# Shaping a minibinder for a Streptomyces STAS domain

The starting design is a 67-residue, three-helix minibinder that lays its second and third helices against a STAS domain-containing protein from Streptomyces. All structures and binding effects described here are computed, not measured.

Target: MTLFSEATRLESPPVSGQEARVSISVHNAPGGPVVSVAGELDLSTAAHLRVVLLKATEACPAGCGITLDLSGVTFCDCTGLQVLLRARQWALHDHHPLAVTTSSPRVDRLLEITRTAPLFTPAG

Starting binder: FEELLRAFERKVRRADDVDEIEDALEDFVDAVYRRAGGSESPEEIEEIILRALDISADAIREIAARN

The two are predicted to dock like this:
Amino acid sequence: MTLFSEATRLESPPVSGQEARVSISVHNAPGGPVVSVAGELDLSTAAHLRVVLLKATEACPAGCGITLDLSGVTFCDCTGLQVLLRARQWALHDHHPLAVTTSSPRVDRLLEITRTAPLFTPAG
Amino acid sequence: FEELLRAFERKVRRADDVDEIEDALEDFVDAVYRRAGGSESPEEIEEIILRALDISADAIREIAARN
């Protein structure tokens, strides 16, 4: 029972905003990890995605790459895009390509204004 | 490009919201490509854009801290 020293905080609800605002799942496919993101990517949630992508890169088999499914992303700002680009650079440094197979209108808009969409397209 | 990036940084550091930062970023990227004469490598252009995104993320953090 010593692990409950925080019980004096009156079982307040969890910090629901951050937990409810983004959902990230990873499943392994023959071509490498597939990372699916749903919800909002902003300052407070993008760090979670960064961690997941770093772990996916670490787990990625040789000769494989990382695939992003962003179709469920309802909001994304520059902090989200910055995480995607940094994760891509990190993965390439470890010899794993990172591509976006599906995006959403909001993510597409950011990729368009920054002209970074070609960076996430699989070669050829 | 350093002149463009410095002007961009000053603009986004004064921005009141994320929409202003995104507008400035779009203008910045357009200016980079307009100034690029084809002699710059794609990697050089990508690095400049990534630097602008780093600045944008920092500016968004500053807006959040002010609120």
């Amino acid at each position: 029972m010593t692990l409950f020293s925080e019980a004096t905080r009156l079982e307040s609800p969890p910090v629901s905003g951050q937990e409810a605002r983004v959902s990230i799942s990873v499943h392994n496919a023959p071509g490498g990890p597939v990372v699916s993101v749903a919800g909002e990517l902003d300052l407070s949630t993008a760090a979670h995605l960064r961690v997941v992508l770093l772990k996916a890169t670490e787990a990625c088999p040789a000769g494989c790459g990382i695939t992003l499914d962003l179709s469920g992303v309802t909001f994304c700002d520059c902090t989200g895009l910055q995480v995607l680009l940094r994760a891509r650079q990190w993965a390439l440094h470890d010899h794993h390509p990172l591509a976006v197979t599906t995006s959403s209108p909001r993510v597409d808009r950011l990729l368009e204004i920054t002209r970074t969409a070609p960076l996430f397209t699989p070669a050829g | 490009f350093e002149e463009l990036l410095r002007a961009f940084e000053r603009k986004v550091r004064r921005a009141d919201d994320v929409d202003e930062i995104e507008d400035a970023l779009e203008d910045f990227v357009d200016a980079v490509y307009r100034r690029a004469g084809g002699s710059e490598s794609p990697e050089e252009i990508e690095e400049i854009i990534l630097r602008a995104l780093d600045i944008s993320a920092d500016a968004i953090r500053e807006i959040a801290a002010r609120n």

On helix 2, the binder's E22, E26 and D30 form salt bridges with the target's R106, R109 and R115, while L25 and V29 rest on its T114. On helix 3, L50, L53, A57 and I60 cover the target surface from D77 to R86, and D54 bonds to its Q82 and R86.

Mutations are always in the binder. Each design is built from and compared with the template, the best sequence so far.

## 1. E47S + A64I

E47 grazes the target's Q89, and A64 grazes its L43. The design ranks worse, so the template stays. I64 makes firmer contact with L43, while S47 has no lasting partner. These contacts do not explain the decline.

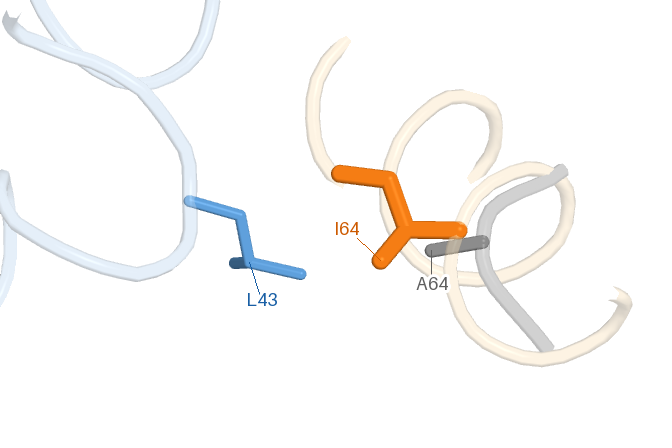
A64I beside target L43, with the old side chain gray, the new one orange and target residues blue. Throughout, dashed lines are the polar contacts of just the one model drawn; only those that persist from model to model count as bonds in the text.

## 2. E22K

E22 forms a salt bridge with the target's R106 and lies against its L110. Predicted binding is far weaker, and the mutation is dropped. The complex cannot be placed reliably, so new contacts are unknown. Reversing the charge probably turns attraction to R106 into repulsion.

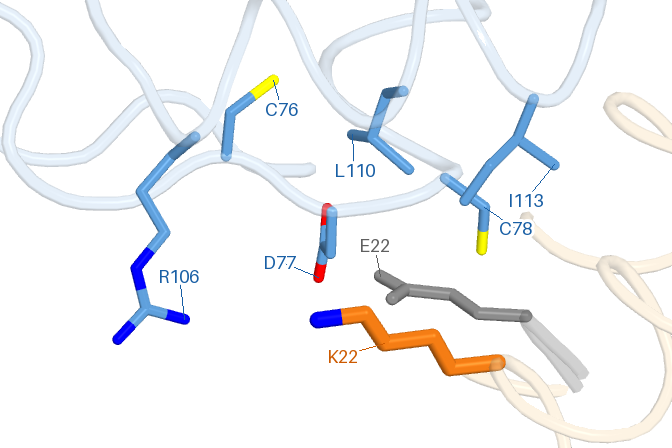
E22K with target C76, D77, C78, R106, L110 and I113.

## 3. V18N

V18, on helix 2, only brushes the target's D77. The mutation is computed to be favorable and joins the template. N18 lightly touches the target's F75 and D77, and the binder's E22 gains contact with I113. A polar amide may suit an acidic neighbor better than valine does, though no new hydrogen bond appears.

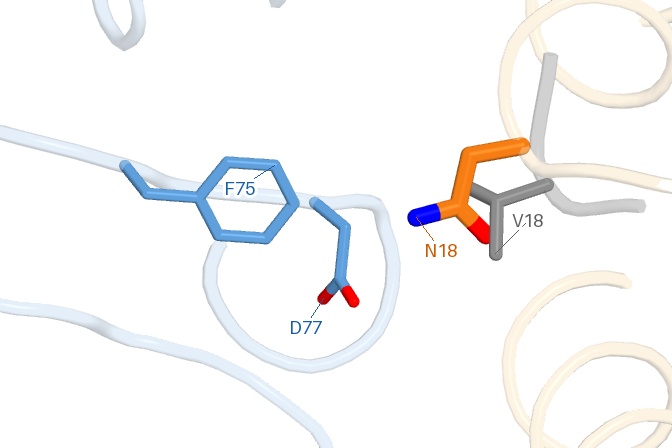
V18N near target F75 and D77.

## 4. I48T + A57V + A64R

I48 has no regular target partner, A57 sits on the target's T79, and A64 grazes its L43. Predicted affinity rises, and all three carry forward.

T48 stays out of contact, while V57 reaches Q82 as well as T79. R64 lies along L43 and pairs with the target's D42, although it also nears the like-charged R21. The binder's I49 gains contact with T116, and I60 trades C78 for L43. Fuller packing is a plausible cause, but this design cannot divide the credit.

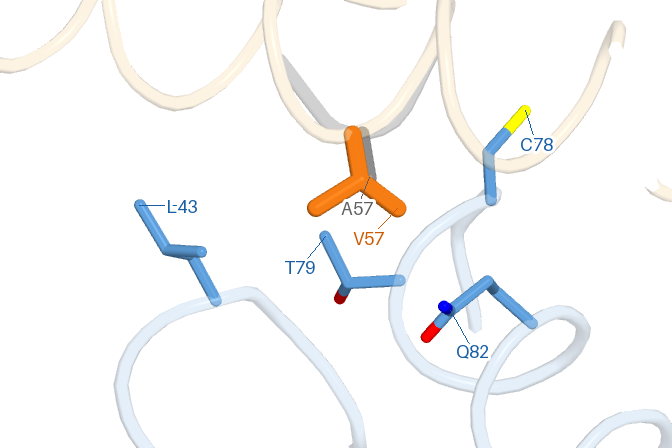
A57V among target L43, C78, T79 and Q82.

## 5. P42E + I45H

Neither P42 nor I45, early in helix 3, makes sustained contact with the target. The pair ranks better and enters the template.

E42 forms a salt bridge with the target's R88 and meets its L119. H45 leans on R115 and hydrogen-bonds to the backbone of T114 and R115, which isoleucine's side chain cannot do. The binder's I49 also reaches T114, and V57 reaches C78. Together the mutations seem to extend the interface.

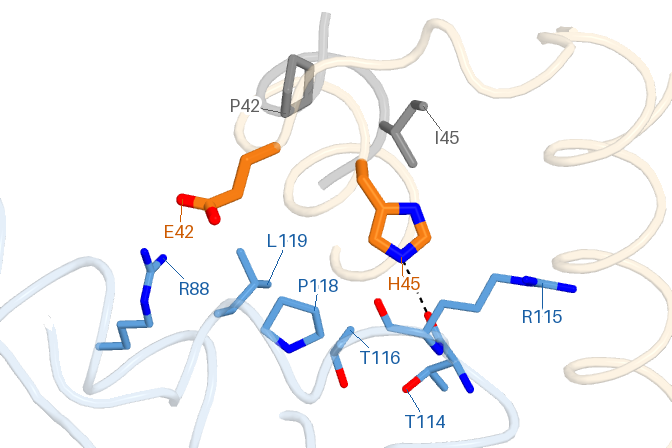
I45H and P42E with target R88, T114, R115, T116, P118 and L119.

## 6. H45L + S56A

H45 holds the target's backbone at T114 and R115, and S56 touches its C78. These mutations are expected to hurt and are not kept. A56 retains C78, but L45 loses its hold on the target. The binder's E42 also lets go of R88 and L119, and V57 of C78. The missing histidine hydrogen bonds are the likelier cause.

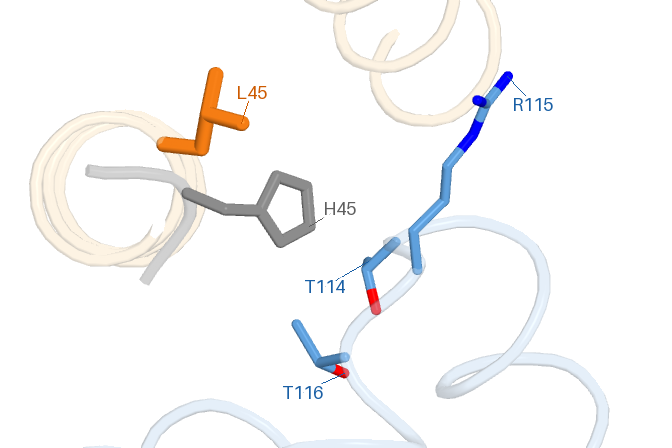
H45L beside target T114, R115 and T116.

## 7. L25Y + E42Y + L50T

L25 rests on the target's T114, E42 engages its R88 and L119, and L50 covers its L85 and R86. Predicted affinity falls sharply, leaving the template unchanged.

Y25 and Y42 keep T114 and L119, but the R88 bridge is gone and T50 merely skims Q89. The binder also loses H45's backbone bonds and E22's contact with L110. Threonine may be too short and polar to cover L85, and either tyrosine could disturb the fit.

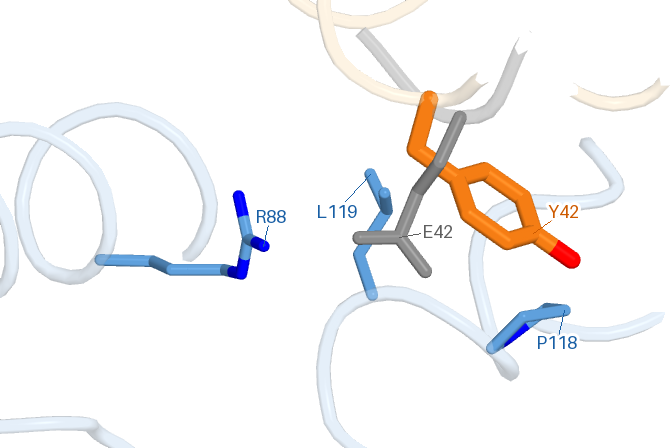
E42Y with target R88, P118 and L119.

## 8. F1P + K11R + Y33M

F1 and K11 have no stable target contacts, while Y33 lies against the target's R115. Predicted binding is stronger, and this becomes the template.

P1 and R11 remain out of contact, and M33 only brushes R115. The binder's L50 gains Q89, but V29 loses R115, V57 loses C78, and E42 loses its bridge to R88. The contacts offer no clear reason for the gain.

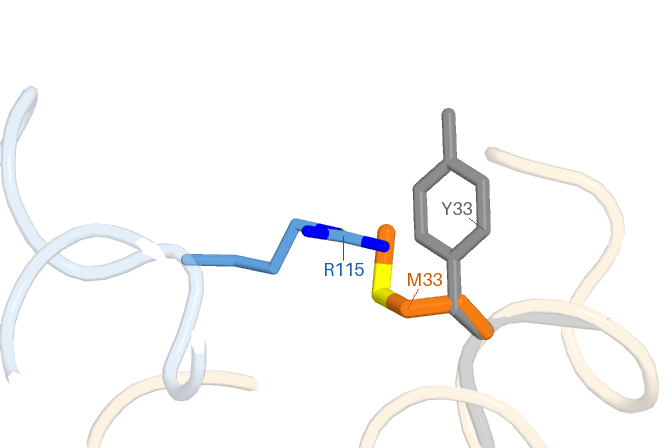
Y33M next to target R115.

## 9. V57A

V57 sits against the target's T79 and Q82. The mutation is computed to be strongly unfavorable, so valine stays.

A57 still touches both and adds C78. Farther away, the binder's E22 loses L110, E42 loses L119, and H45 loses its bond to T114. Valine's two extra methyl groups probably fill space that seats the whole binder. This suggests that A57V contributed in design 4.

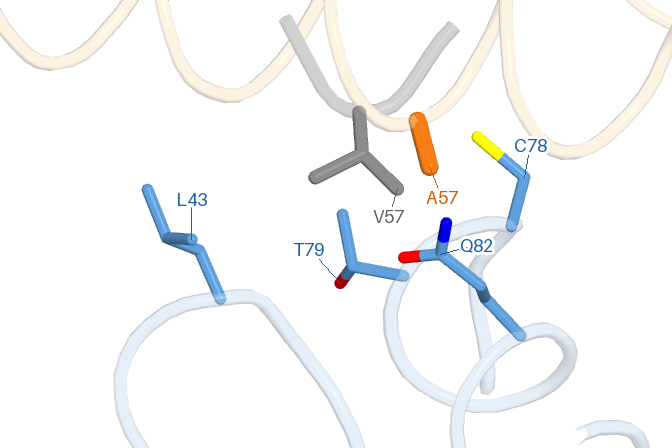
V57A among target L43, C78, T79 and Q82.

## 10. E26K + R64A

E26 bridges to the target's R109 and touches its I113, while R64 now contacts only L43. Predicted binding is about the same, and the template is retained. K26 keeps I113 without the bridge, A64 grazes L43, and the binder's M33 settles against R115. Unlike the bridge at position 22, this one appears dispensable.

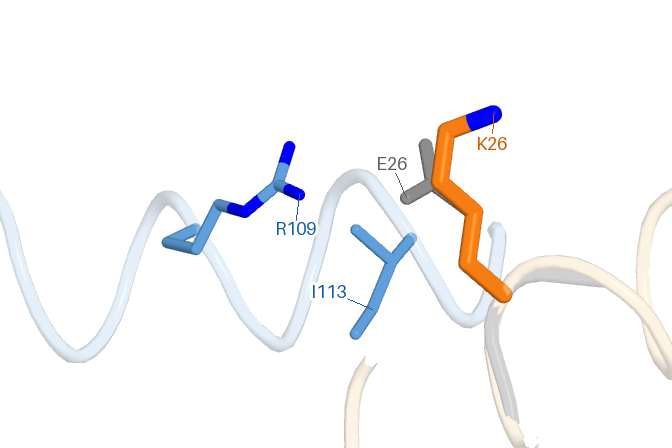
E26K with target R109 and I113.

## 11. L25M + I60F

L25 contacts the target's T114, and I60 lies on its L43 and T79. The design ranks far worse and is set aside.

F60 keeps the same partners, but M25 contacts C78 and T79 in place of T114. The binder's E22 loses L110, I49 loses T114, and S56 loses C78. The longer methionine, the bulkier ring or both seem to shift how the helices sit.

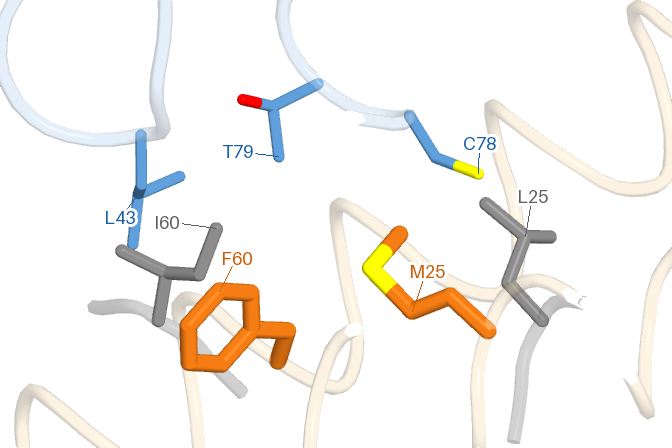
I60F and L25M with target L43, C78 and T79, the old binder overlaid on the new pose.

## 12. E26K + I49V

E26 pairs with the target's R109 and touches its I113, and I49 rests on its T114 and T116. Predicted affinity holds roughly steady, and neither mutation is adopted. K26 again keeps only I113, V49 retains both threonines, and the binder's L50 loses Q89. Valine shares isoleucine's branching near the backbone, which may preserve the fit.

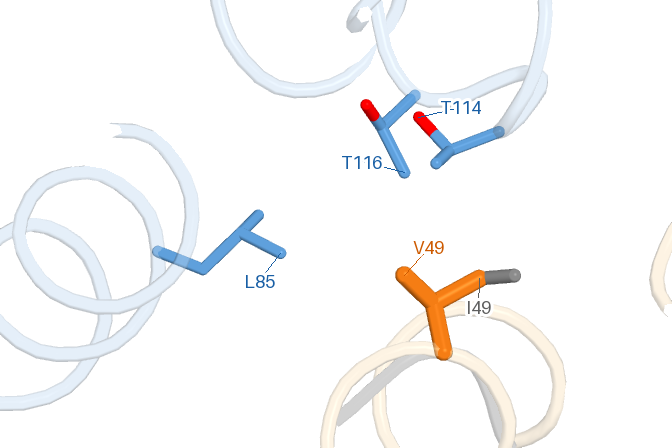
I49V with target L85, T114 and T116.

## 13. I21Y + V57T

I21 just reaches the target's C78, and V57 meets its T79 and Q82. The pair is computed to be unfavorable and is discarded. Y21 finds no lasting partner, T57 keeps only T79, and the binder's L50 loses Q89. Threonine has nearly valine's shape, so its hydroxyl may be a poor substitute for a methyl here, though Y21 could also be responsible.

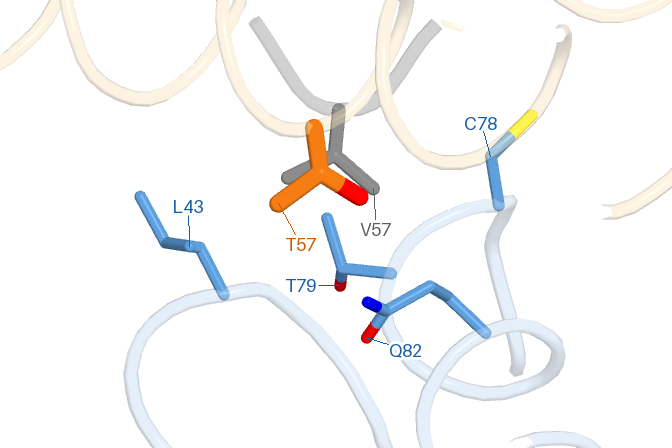
V57T among target L43, C78, T79 and Q82.

## 14. N18I + I49L + V57H

N18 lies lightly against the target's F75 and D77, I49 contacts its T114 and T116, and V57 its T79 and Q82. The combination is expected to hurt badly, so the template stands.

I18 only grazes D77, L49 adds L85, and H57 trades Q82 for L43. The binder's E22 leaves L110 and bonds to the backbone of C78, suggesting a shifted pose. Histidine may be too large for valine's space, but the other mutations could share the blame.

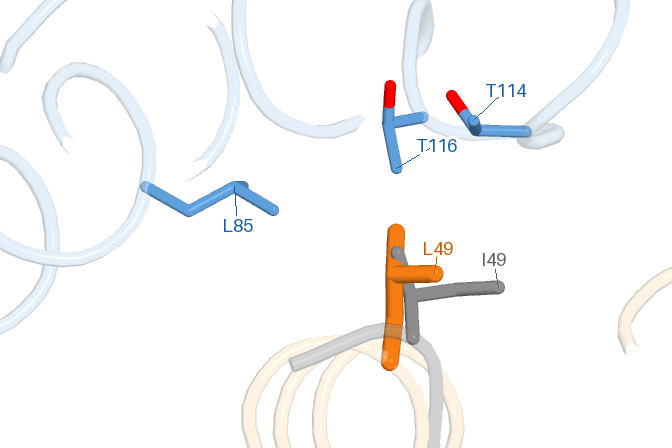
I49L with target L85, T114 and T116.

## 15. N18H + I49Y

N18 brushes the target's F75 and D77, while I49 sits on its T114 and T116. Predicted binding is much weaker, and both are left behind. H18 gains a hydrogen bond to D77, but Y49 hardly reaches the threonines, and the binder's H45 loses both backbone bonds and its contact with R115. The tyrosine ring probably pries this end of helix 3 away.

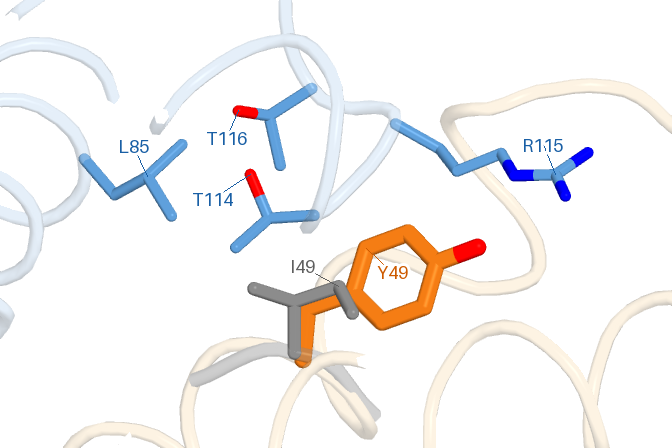
I49Y with target L85, T114, R115 and T116.

## 16. H45N + E46T + V57N

H45 bonds to the target's backbone at T114 and R115. E46 bridges to its R88 and touches Q89 and L119, and V57 meets its T79 and Q82. Predicted affinity falls steeply, and none is kept.

N45 loses contact, T46 retains only L119, and the binder's I60 loses T79. N57 touches C78 and hydrogen-bonds to Q82 and the backbone of T79. Those new bonds apparently cannot repay the lost anchors and nonpolar packing.

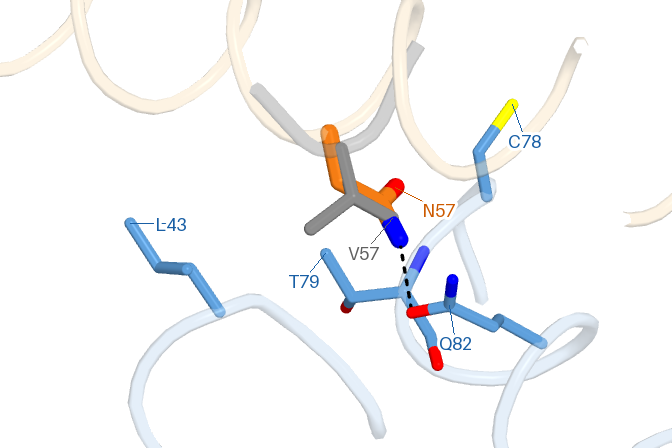
V57N among target L43, C78, T79 and Q82.

## 17. R64A

R64 lies along the target's L43. The design ranks about level with the template, which stays. A64 only skims L43, so the arginine's contact seems to add little. Together with design 10, this also suggests that E26K is roughly neutral by itself.

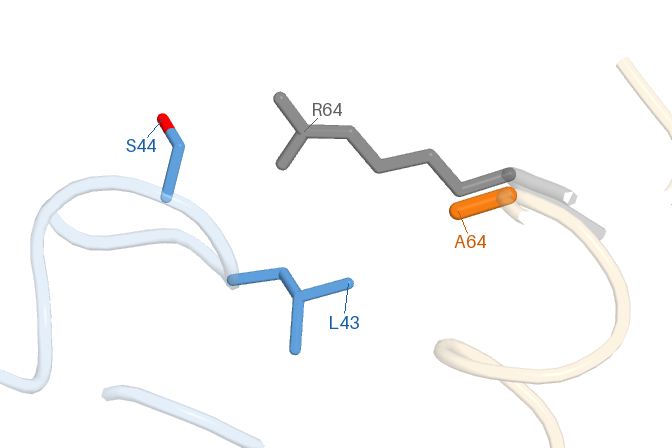
R64A near target L43 and S44.

## The resulting binder

Design 8 is the best overall. It ranks far better than the start and has a confidently predicted interface. It carries F1P + K11R + V18N + Y33M + P42E + I45H + I48T + A57V + A64R.

Final binder: PEELLRAFERRVRRADDNDEIEDALEDFVDAVMRRAGGSESEEEHEETILRALDISVDAIREIRARN

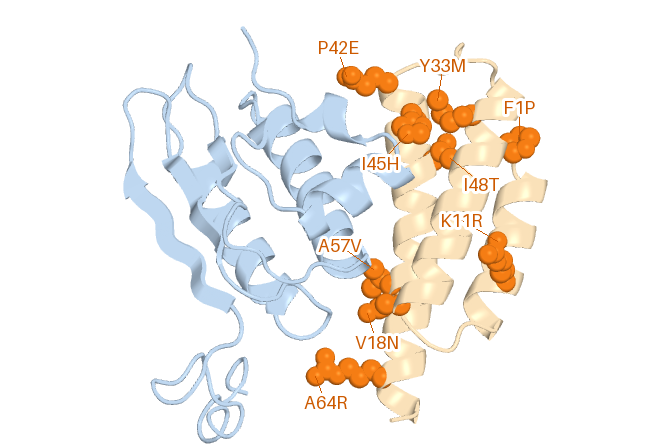
The final complex, with the target pale blue, the binder pale orange and side chains that differ from the start as orange spheres.

## What this target wants

Single mutations give the clearest guidance. The predictions favor an acid at binder position 22, facing the target's R106, and valine over alanine at 57, against its T79 and Q82. They also prefer asparagine to valine at 18, near its D77.

Combined mutations suggest, less firmly, histidine at 45 for the target's backbone at T114 and R115, and isoleucine or valine at 49 for its T114 and T116. They support keeping glutamate at 46 opposite R88, and the aliphatic L25, L50 and I60. The binder's V29, D30, L53, D54 and R61 also line the interface but are never varied. Its E26 and R64 appear replaceable.

The predictions disfavor a positive charge at 22 and a smaller side chain at 57. Designs with polar residues at 57, or aromatic rings at 25, 49 or 60, also rank worse, though always alongside other mutations. Overall, they favor compact nonpolar side chains held in place by a few well-positioned polar anchors.